Interviewer: The target is a bacterial Ig-like domain-containing protein from Bacteria candidate phyla: MRFLSTARPAEPVRAWPRLPALRVTLETGDPATDAALGVVSIRVGVAGGRAPMRLYLYVNGDLAEAWTDSEGSFDLSLDEYGPGRHAVTARAVDALGRWAGASLIVACFAETSERE

The starting minibinder is: MRKLNFKIDPEMLKISKKKALKLIRKMVKEGGTEDELKEVIEQFEEAEDGQDPYVFLIMMRDRINEILNQ

Structure prediction before any mutation:
């Protein structure tokens, strides 16, 4: 199964009215193009919230990239991170300190190439 | 400089929210910052969660580190 969405529907907030929720999106790019380039391309977006935004991207729990924008992109290099399951997580924080995040799993397969 | 510095690797993908909070409280206590972060930790405990607990754990660690490094 490919990672097609971040999570199952969240439980609604029932306590009191809140400002519009910050929502983070994580998407991967075209698998064929990415495989040819030896990466998994990742796009991060945030909707809602109060500018300025800060976006952070983590691979396996370690910070890999950060932006001061409502979107960003990152190429997860298979040479750098190697084969295996990699947890990719995005986190956004708005000017009011509100936050949201999303995660997905990237499965990277080892390629045994005779060229190297 | 004070920070929570522990690995959150993919083996934790199945972590529960309760375990994630327990880990955060443990690390904050070991770092000697428990009183300083009491309100933030209470906010984490009270948050209604639609978030994956692994994402929540990363968020808690890094938000605490942002607060400690203001």
């Amino acid at each position: 199964m490919r990672f097609l969405s971040t999570a199952r529907p969240a439980e609604p907030v029932r306590a009191w009215p809140r400002l519009p929720a910050l929502r983070v999106t994580l998407e991967t790019g075209d698998p064929a193009t990415d495989a040819a380039l030896g990466v998994v391309s990742i796009r991060v977006g945030v909707a809602g919230g109060r500018a300025p935004m800060r976006l952070y991207l983590y691979v396996n729990g370690d910070l890999a990239e950060a932006w001061t924008d409502s979107e960003g992109s990152f190429d997860l290099s298979l040479d750098e991170y190697g084969p295996g399951r990699h947890a990719v997580t995005a986190r956004a924080v708005d000017a009011l300190g509100r936050w949201a995040g999303a995660s997905l799993i990237v499965a990277c397969f080892a390629e045994t190439s005779e060229r190297e | 400089m004070r920070k929570l510095n522990f690995k959150i690797d993919p083996e934790m993908l199945k972590i529960s929210k309760k375990k994630a909070l327990k880990l955060i409280r443990k690390m904050v206590k070991e770092g000697g910052t428990e009183d300083e972060l009491k309100e933030v930790i209470e906010q984490f405990e009270e948050a209604e969660d639609g978030q994956d607990p692994y994402v929540f754990l990363i968020m808690m660690r890094d938000r605490i580190n942002e607060i400690l490094n203001q």

Designer: All structures and binding outcomes here are computed rather than measured.

Interviewer: Does I58N strengthen the binder's hold on the target?

Designer: No, predicted binding gets far weaker. Ile58, in the binder's third helix, rests against the target's Tyr58, Gly61 and Thr89, and the mutant has no reliable docking position. Polar asparagine probably suits that patch less than a hydrophobic side chain. The starting design remains the template, our best so far.

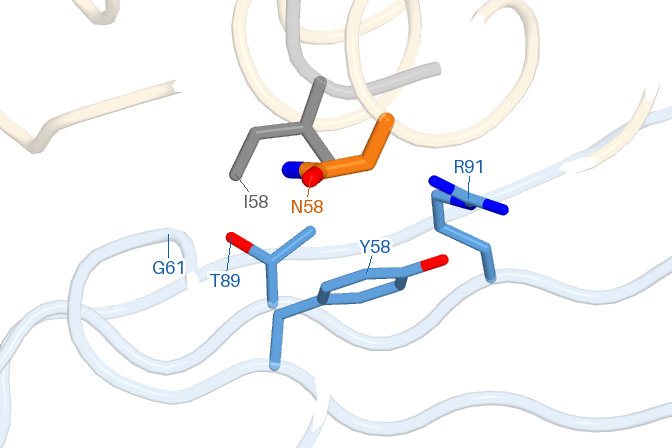
I58N beside target Tyr58, Gly61, Thr89 and Arg91, with the old side chain gray, the new one orange and target residues blue. Each close-up shows one of several predicted models, with close polar atoms joined by dashes; the text goes by what most predictions agree on, which may be fewer bonds.

Interviewer: Suppose R61Q and E66D were introduced. What would happen to binding?

Designer: It would probably weaken, so neither stays. In the third helix, binder Arg61 hydrogen-bonds to the target's Gly61 backbone, while Glu66 only grazes target Tyr56 and Arg91. The mutant's placement is uncertain. Shorter glutamine may miss that bond, but the edits cannot be separated.

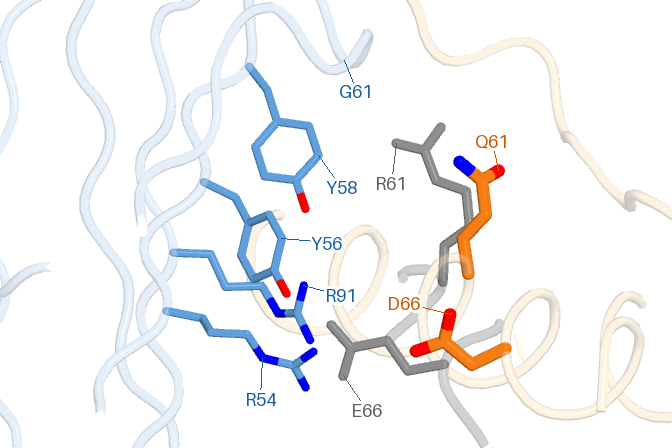
R61Q and E66D laid onto the earlier pose, near target Tyr56, Tyr58, Gly61 and Arg91.

Interviewer: Pick the word for Q51K's binding: stronger or weaker?

Designer: Stronger, by prediction, making it the template. The binder's loop residue Gln51 lies against target Trp99. Lysine keeps that contact and adds a hydrogen bond to the tryptophan's backbone, plausibly because its long chain can follow the ring while its amine reaches a carbonyl. Binder Phe44 also meets Trp99, and binder Val55 trades target Thr89 and Ala102 for Arg91.

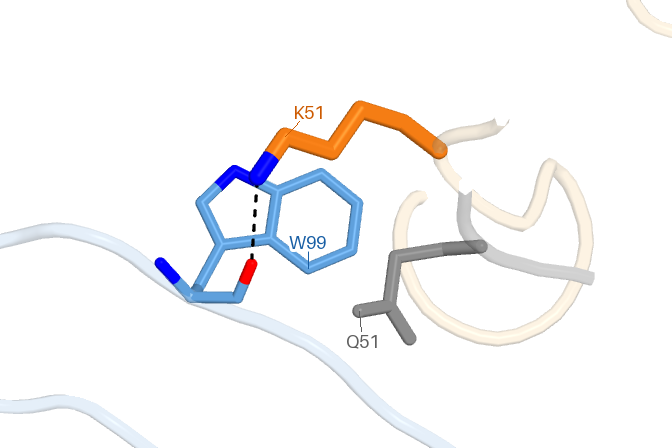
Q51K beside target Trp99, with the old binder laid onto the new pose.

Interviewer: I need a binder at least as good as the template. Does F44Y with Y54L clear that bar?

Designer: No, it is predicted to fall short. In the binder's second helix, either ring at 44 contacts target Trp99. In the third, Tyr54 brushes target Asn60, Gly61, Ala87, Thr89 and Ser103, whereas leucine brushes only the last two. Reduced coverage may matter, though neither edit is isolated.

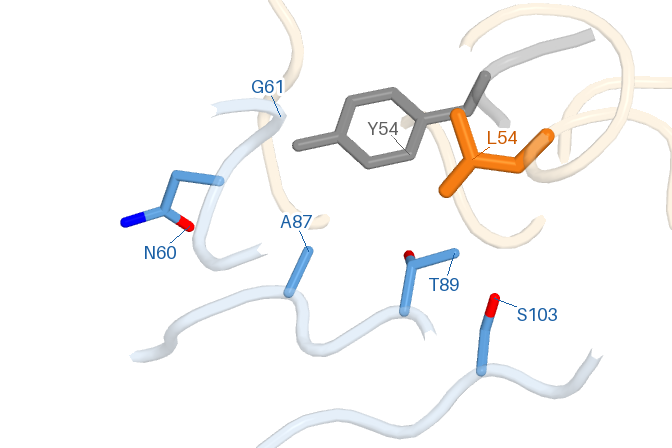
Y54L near target Asn60, Gly61, Ala87, Thr89 and Ser103.

Interviewer: Do K51F and F56Y strengthen binding?

Designer: No, modelled binding gets weaker, with no dependable pose. Binder Lys51 and third-helix Phe56 both contact target Trp99. Phenylalanine cannot supply lysine's side-chain hydrogen bond, a plausible cost, but the added hydroxyl at 56 could also contribute.

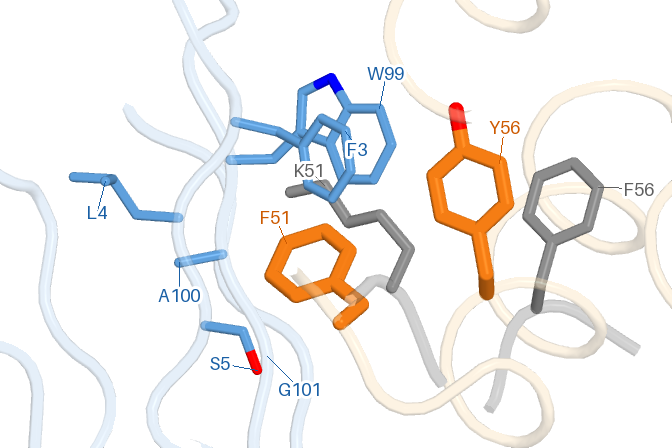
K51F and F56Y with target Trp99, Ala100 and Gly101.

Interviewer: Suppose we introduce I24V and D49E. What happens?

Designer: Binding would likely improve, and both enter the template. Binder position 24, in the first helix, and 49, in a loop, make no lasting target contact before or after, so the contacts leave this gain unexplained.

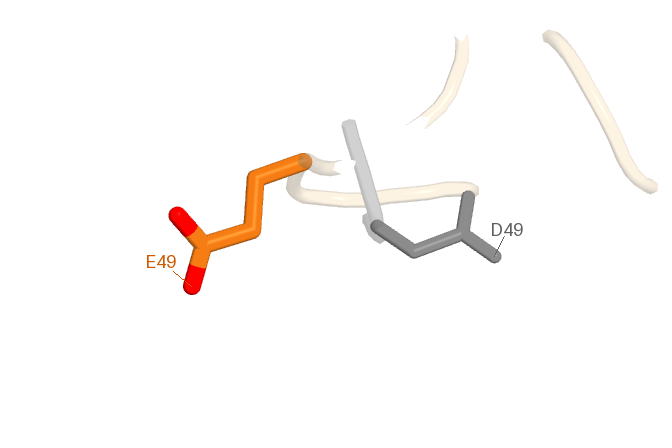
D49E, with no target residue close enough to draw.

Interviewer: Stronger or weaker for K3R?

Designer: Neither; the prediction is about equal, so Lys3 stays. Both side chains are positive, and neither engages the target from this binder loop.

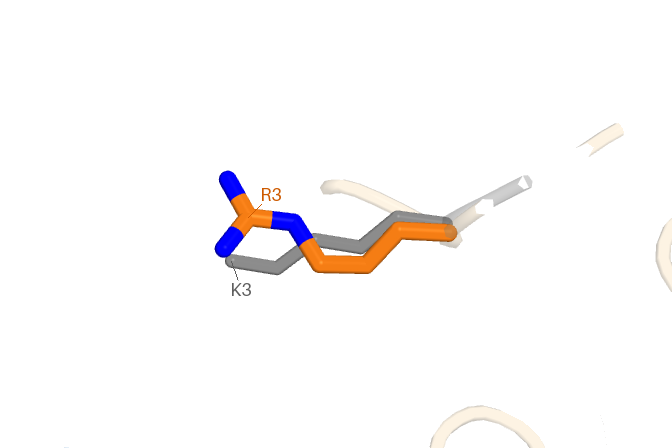
K3R, with no target residue within drawing range.

Interviewer: Does D9T with V55A at least match the template?

Designer: Yes, it is predicted to surpass it, and takes over. Binder loop position 9 stays clear of the target. In the third helix, Val55 touches target Arg91, Trp99 and Gly101, while alanine touches only Gly101. Binder Gly50 gains a backbone-to-backbone hydrogen bond with Gly101, and binder Leu13 reaches target Ser103 and Leu104, although binder Asp62 loses its bond to target Tyr58. A smaller side chain may let the binder settle against the target strand, but D9T could share the credit.

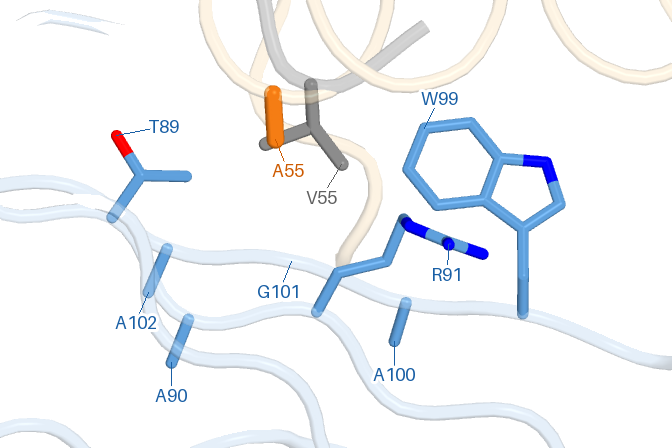
V55A near target Thr89, Arg91, Trp99 and Gly101.

Interviewer: Does T33V strengthen binding?

Designer: No, computed binding gets weaker. This second-helix position contacts the target in neither form, yet the binder shifts. Its Leu13 leaves target Ser103 and Leu104, and its Phe44 leaves Trp99, while its Asp52 and Asp62 gain hydrogen bonds. The contacts do not reveal why removing this hydroxyl moves the binder.

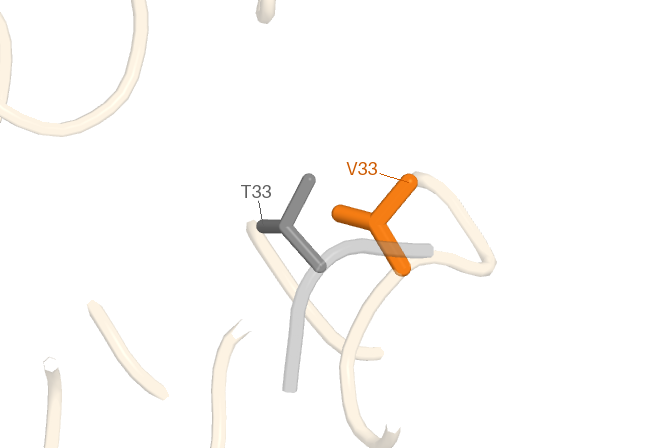
T33V, with the old binder laid onto the new pose and no target residue nearby.

Interviewer: What would D52L and R61T do together?

Designer: They would probably weaken binding greatly; no convincing pose emerges. Binder loop residue Asp52 pairs backbones with target Gly101, rests on Ala102 and hydrogen-bonds to Ser103. Leucine's side chain cannot hydrogen-bond, and threonine is probably too short to replace Arg61's link to target Gly61. Either loss could matter.

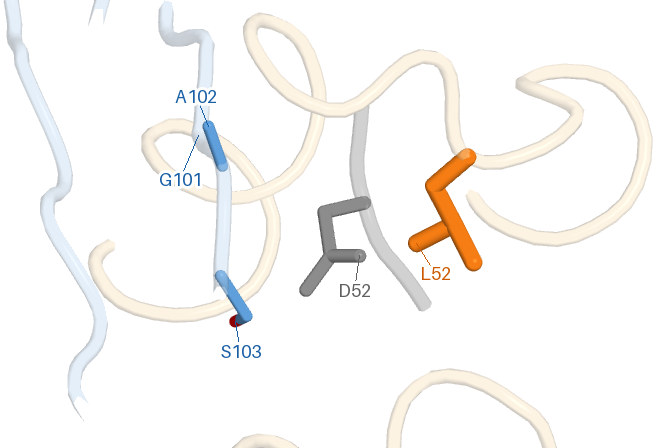
D52L laid onto the earlier pose, beside target Gly101, Ala102 and Ser103.

Interviewer: Stronger or weaker with G50V, K51V, D52H and M59E?

Designer: Far weaker, the prediction says, and the docking is unresolved. Three edits rewrite the binder loop that bonds to target Trp99, Gly101 and Ser103. The fourth puts a charge where third-helix Met59 lies against target Arg91 and Trp99. Glutamate might suit the arginine, but offers the ring less hydrophobic surface. No single edit can be blamed.

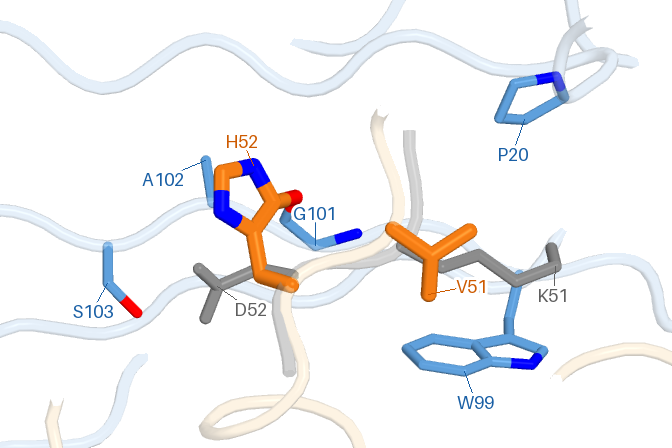
D52H and K51V near target Trp99, Gly101, Ala102 and Ser103.

Interviewer: Does G50V alone clear the template's bar?

Designer: No, it is expected to fall short. Binder Gly50's backbone bond to target Gly101 disappears, and valine makes no steady contact. The binder shifts, losing Lys51's bond to target Trp99 and some Leu13 packing, despite new bonds from its Asp52 and Asp62. Glycine probably permits a loop shape or close approach that branched valine hinders.

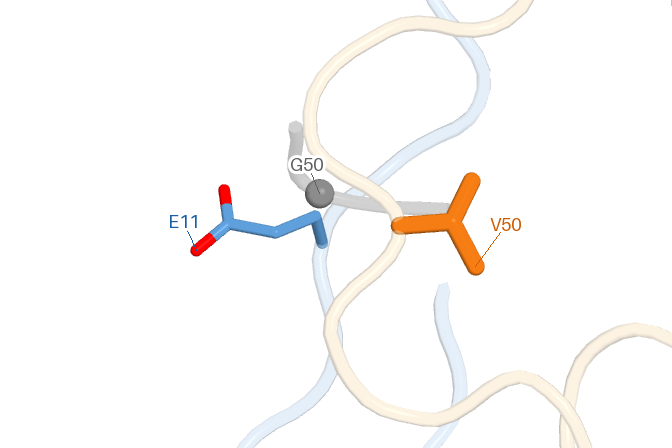
G50V near target Glu11, with the old binder laid onto the new pose.

Interviewer: Do K51Y, I58K, R61L and D62Y strengthen binding?

Designer: No, predicted binding gets much weaker, without a trustworthy pose. The binder gives up the side chains that bond to the target's Trp99 and Gly61 backbones, puts a charge in place of hydrophobic Ile58, and enlarges third-helix Asp62, which only skims target Tyr58. Their separate costs are unknown.

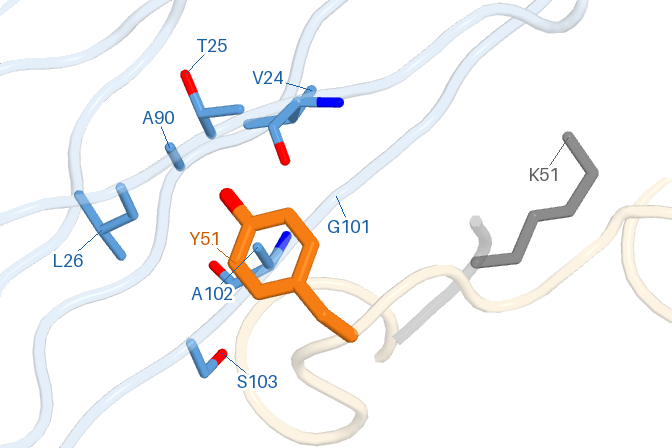
K51Y laid onto the earlier pose, with target residues including Gly101, Ala102 and Ser103.

Interviewer: Suppose L13W and D52S go in. What then?

Designer: Binding would probably weaken sharply, and the mutant finds no clear placement. Binder loop residue Leu13 nestles against target Ala87, Ser103, Leu104 and Ile105, where tryptophan may be too bulky. Serine at 52 is shorter than aspartate and may miss Ser103.

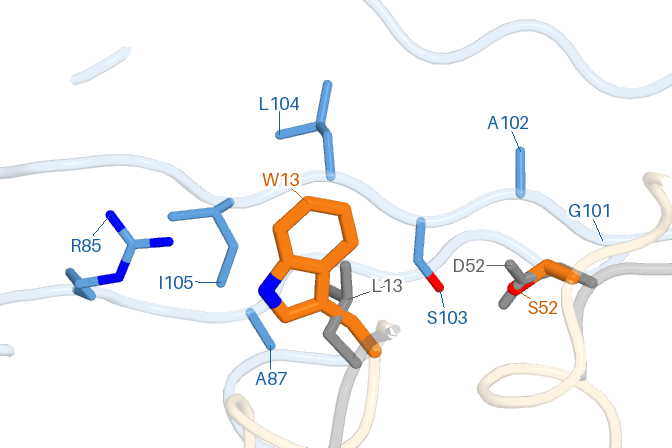
L13W and D52S laid onto the earlier pose, near target Ala87, Gly101, Ser103 and Ile105.

Interviewer: Stronger or weaker for D52Y with F56M?

Designer: Much weaker in the model, again with uncertain docking. Tyrosine may crowd the target strand where binder Asp52 sits, while methionine removes Phe56's ring from target Trp99. Every replacement of Asp52 so far fares badly, but always in company.

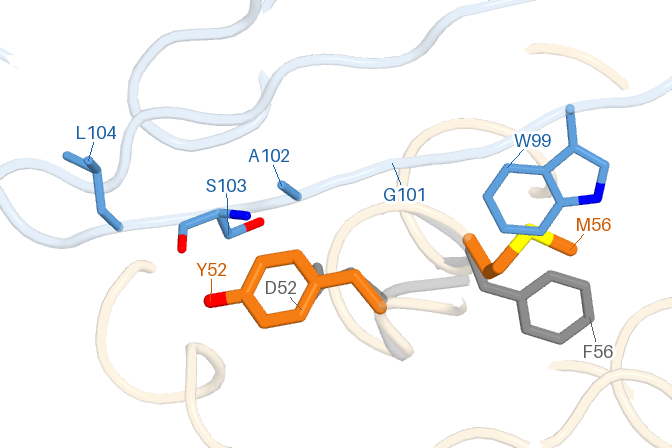
D52Y and F56M laid onto the earlier pose, near target Trp99, Gly101 and Ser103.

Interviewer: Is V28A at least as good as the template?

Designer: Yes, it is predicted to roughly match it, so the template is unchanged. Neither residue touches the target from the first helix. Binder Asp52's backbone bond and Ala55's contact with target Gly101 drop out, without evident cost.

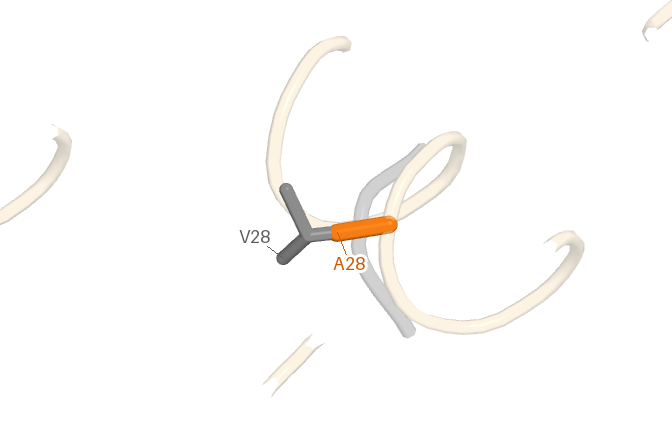
V28A, with no target residue near enough to show.

Interviewer: Do L13V, K19E, G31A and K38E strengthen binding?

Designer: Yes, predicted binding strengthens, and all four join the template. Binder Val13 keeps target Ala87 and Ile105 but releases Ser103 and Leu104, and binder Pro10 leaves Ala87. The other edits lie in the first two helices, without target contacts. Alanine may steady its helix, and the glutamates make the binder more negative, but the contacts do not explain the gain.

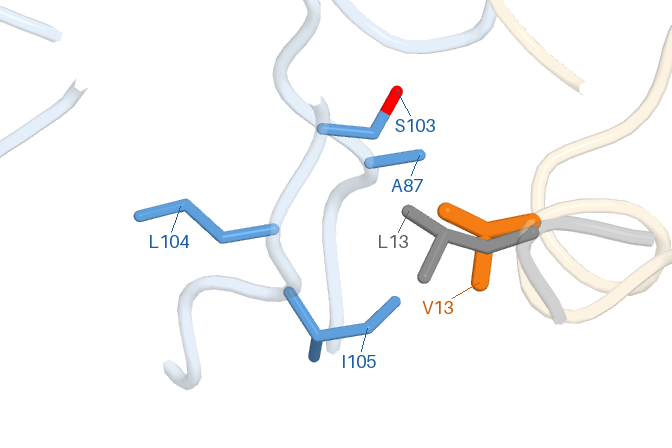
L13V beside target Ala87, Ser103, Leu104 and Ile105.

Interviewer: What would K51N and I58L do?

Designer: Binding would probably weaken a great deal. Binder Leu58 keeps isoleucine's three partners, but Asn51 loses both the bond and the packing with target Trp99, merely grazing Gly101. Binder Phe44 also leaves Trp99 and Gly50 loses its backbone bond, despite gains elsewhere. That points toward the shorter side chain at 51, without clearing leucine.

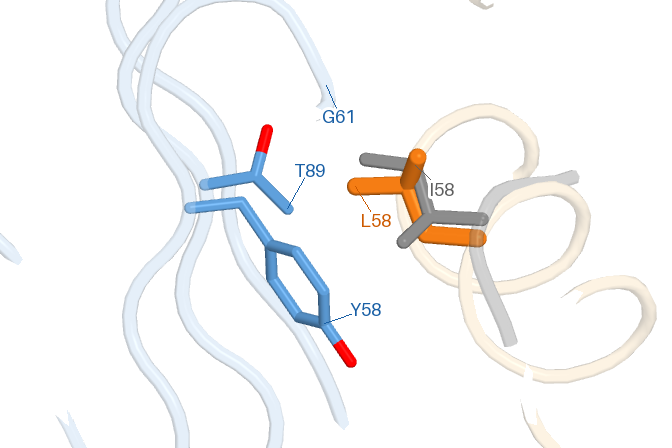
I58L against target Tyr58, Gly61 and Thr89.

Interviewer: Stronger or weaker with G50D, I58V, M59Y and D62N?

Designer: Far weaker, as computed. Binder Asp50 loses the bond to target Gly101, Val58 no longer reaches target Thr89, and Tyr59 keeps target Arg91 but loses Trp99. Binder Asn62 gains packing on target Tyr58 and a bond to Gly61's backbone, apparently too little to compensate.

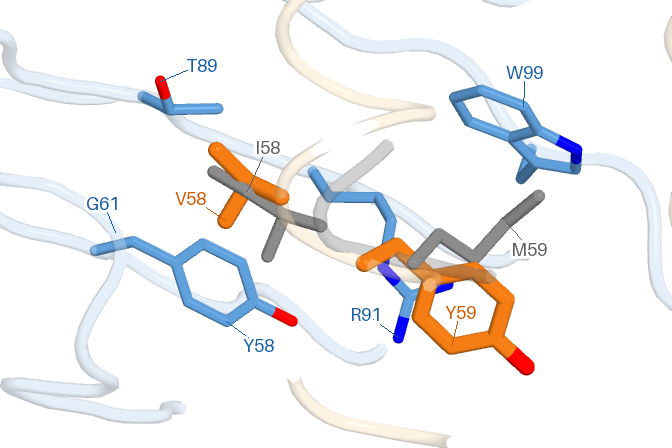
I58V and M59Y near target Tyr58, Gly61, Thr89, Arg91 and Trp99.

Interviewer: Which design comes out best overall?

Designer: The one carrying Q51K, I24V, D49E, D9T, V55A, L13V, K19E, G31A and K38E. It has a confidently modelled interface and far better predicted binding than the start.

Its sequence is: MRKLNFKITPEMVKISKKEALKLVRKMVKEAGTEDELEEVIEQFEEAEEGKDPYAFLIMMRDRINEILNQ

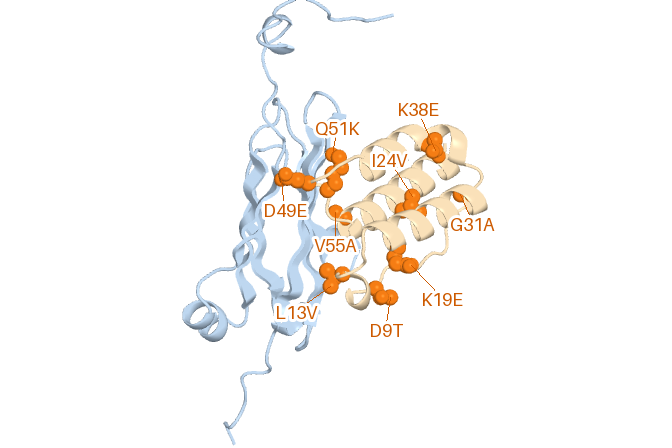
The final complex, with the target pale blue, the binder pale orange and side chains that differ from the start as orange spheres.

Interviewer: What does this target want from a binder?

Designer: The predictions favor a loop fitted along the target strand from Trp99 to Ser103: glycine at binder position 50 for backbone pairing, lysine at 51 to pack and bond at Trp99, and probably aspartate at 52 to reach Ser103. Binder Phe44, Phe56 and Met59 give Trp99 further hydrophobic company, with small Ala55 against target Gly101.

They also favor hydrophobic isoleucine at binder position 58, against target Tyr58, Gly61 and Thr89, with binder Arg61 bonding to that glycine's backbone. Binder Pro10 covers target Asn60, Tyr54 meets Ala87, and compact Val13 spans Ala87 and Ile105.

The clearest things to avoid are asparagine at binder position 58 and valine at 50 or 33. Replacing Lys51, Asp52 or Arg61 also looks risky, though that evidence comes from combined edits. Extra hydrogen bonds alone are a poor guide, since several mutants gain them while their predicted binding falls.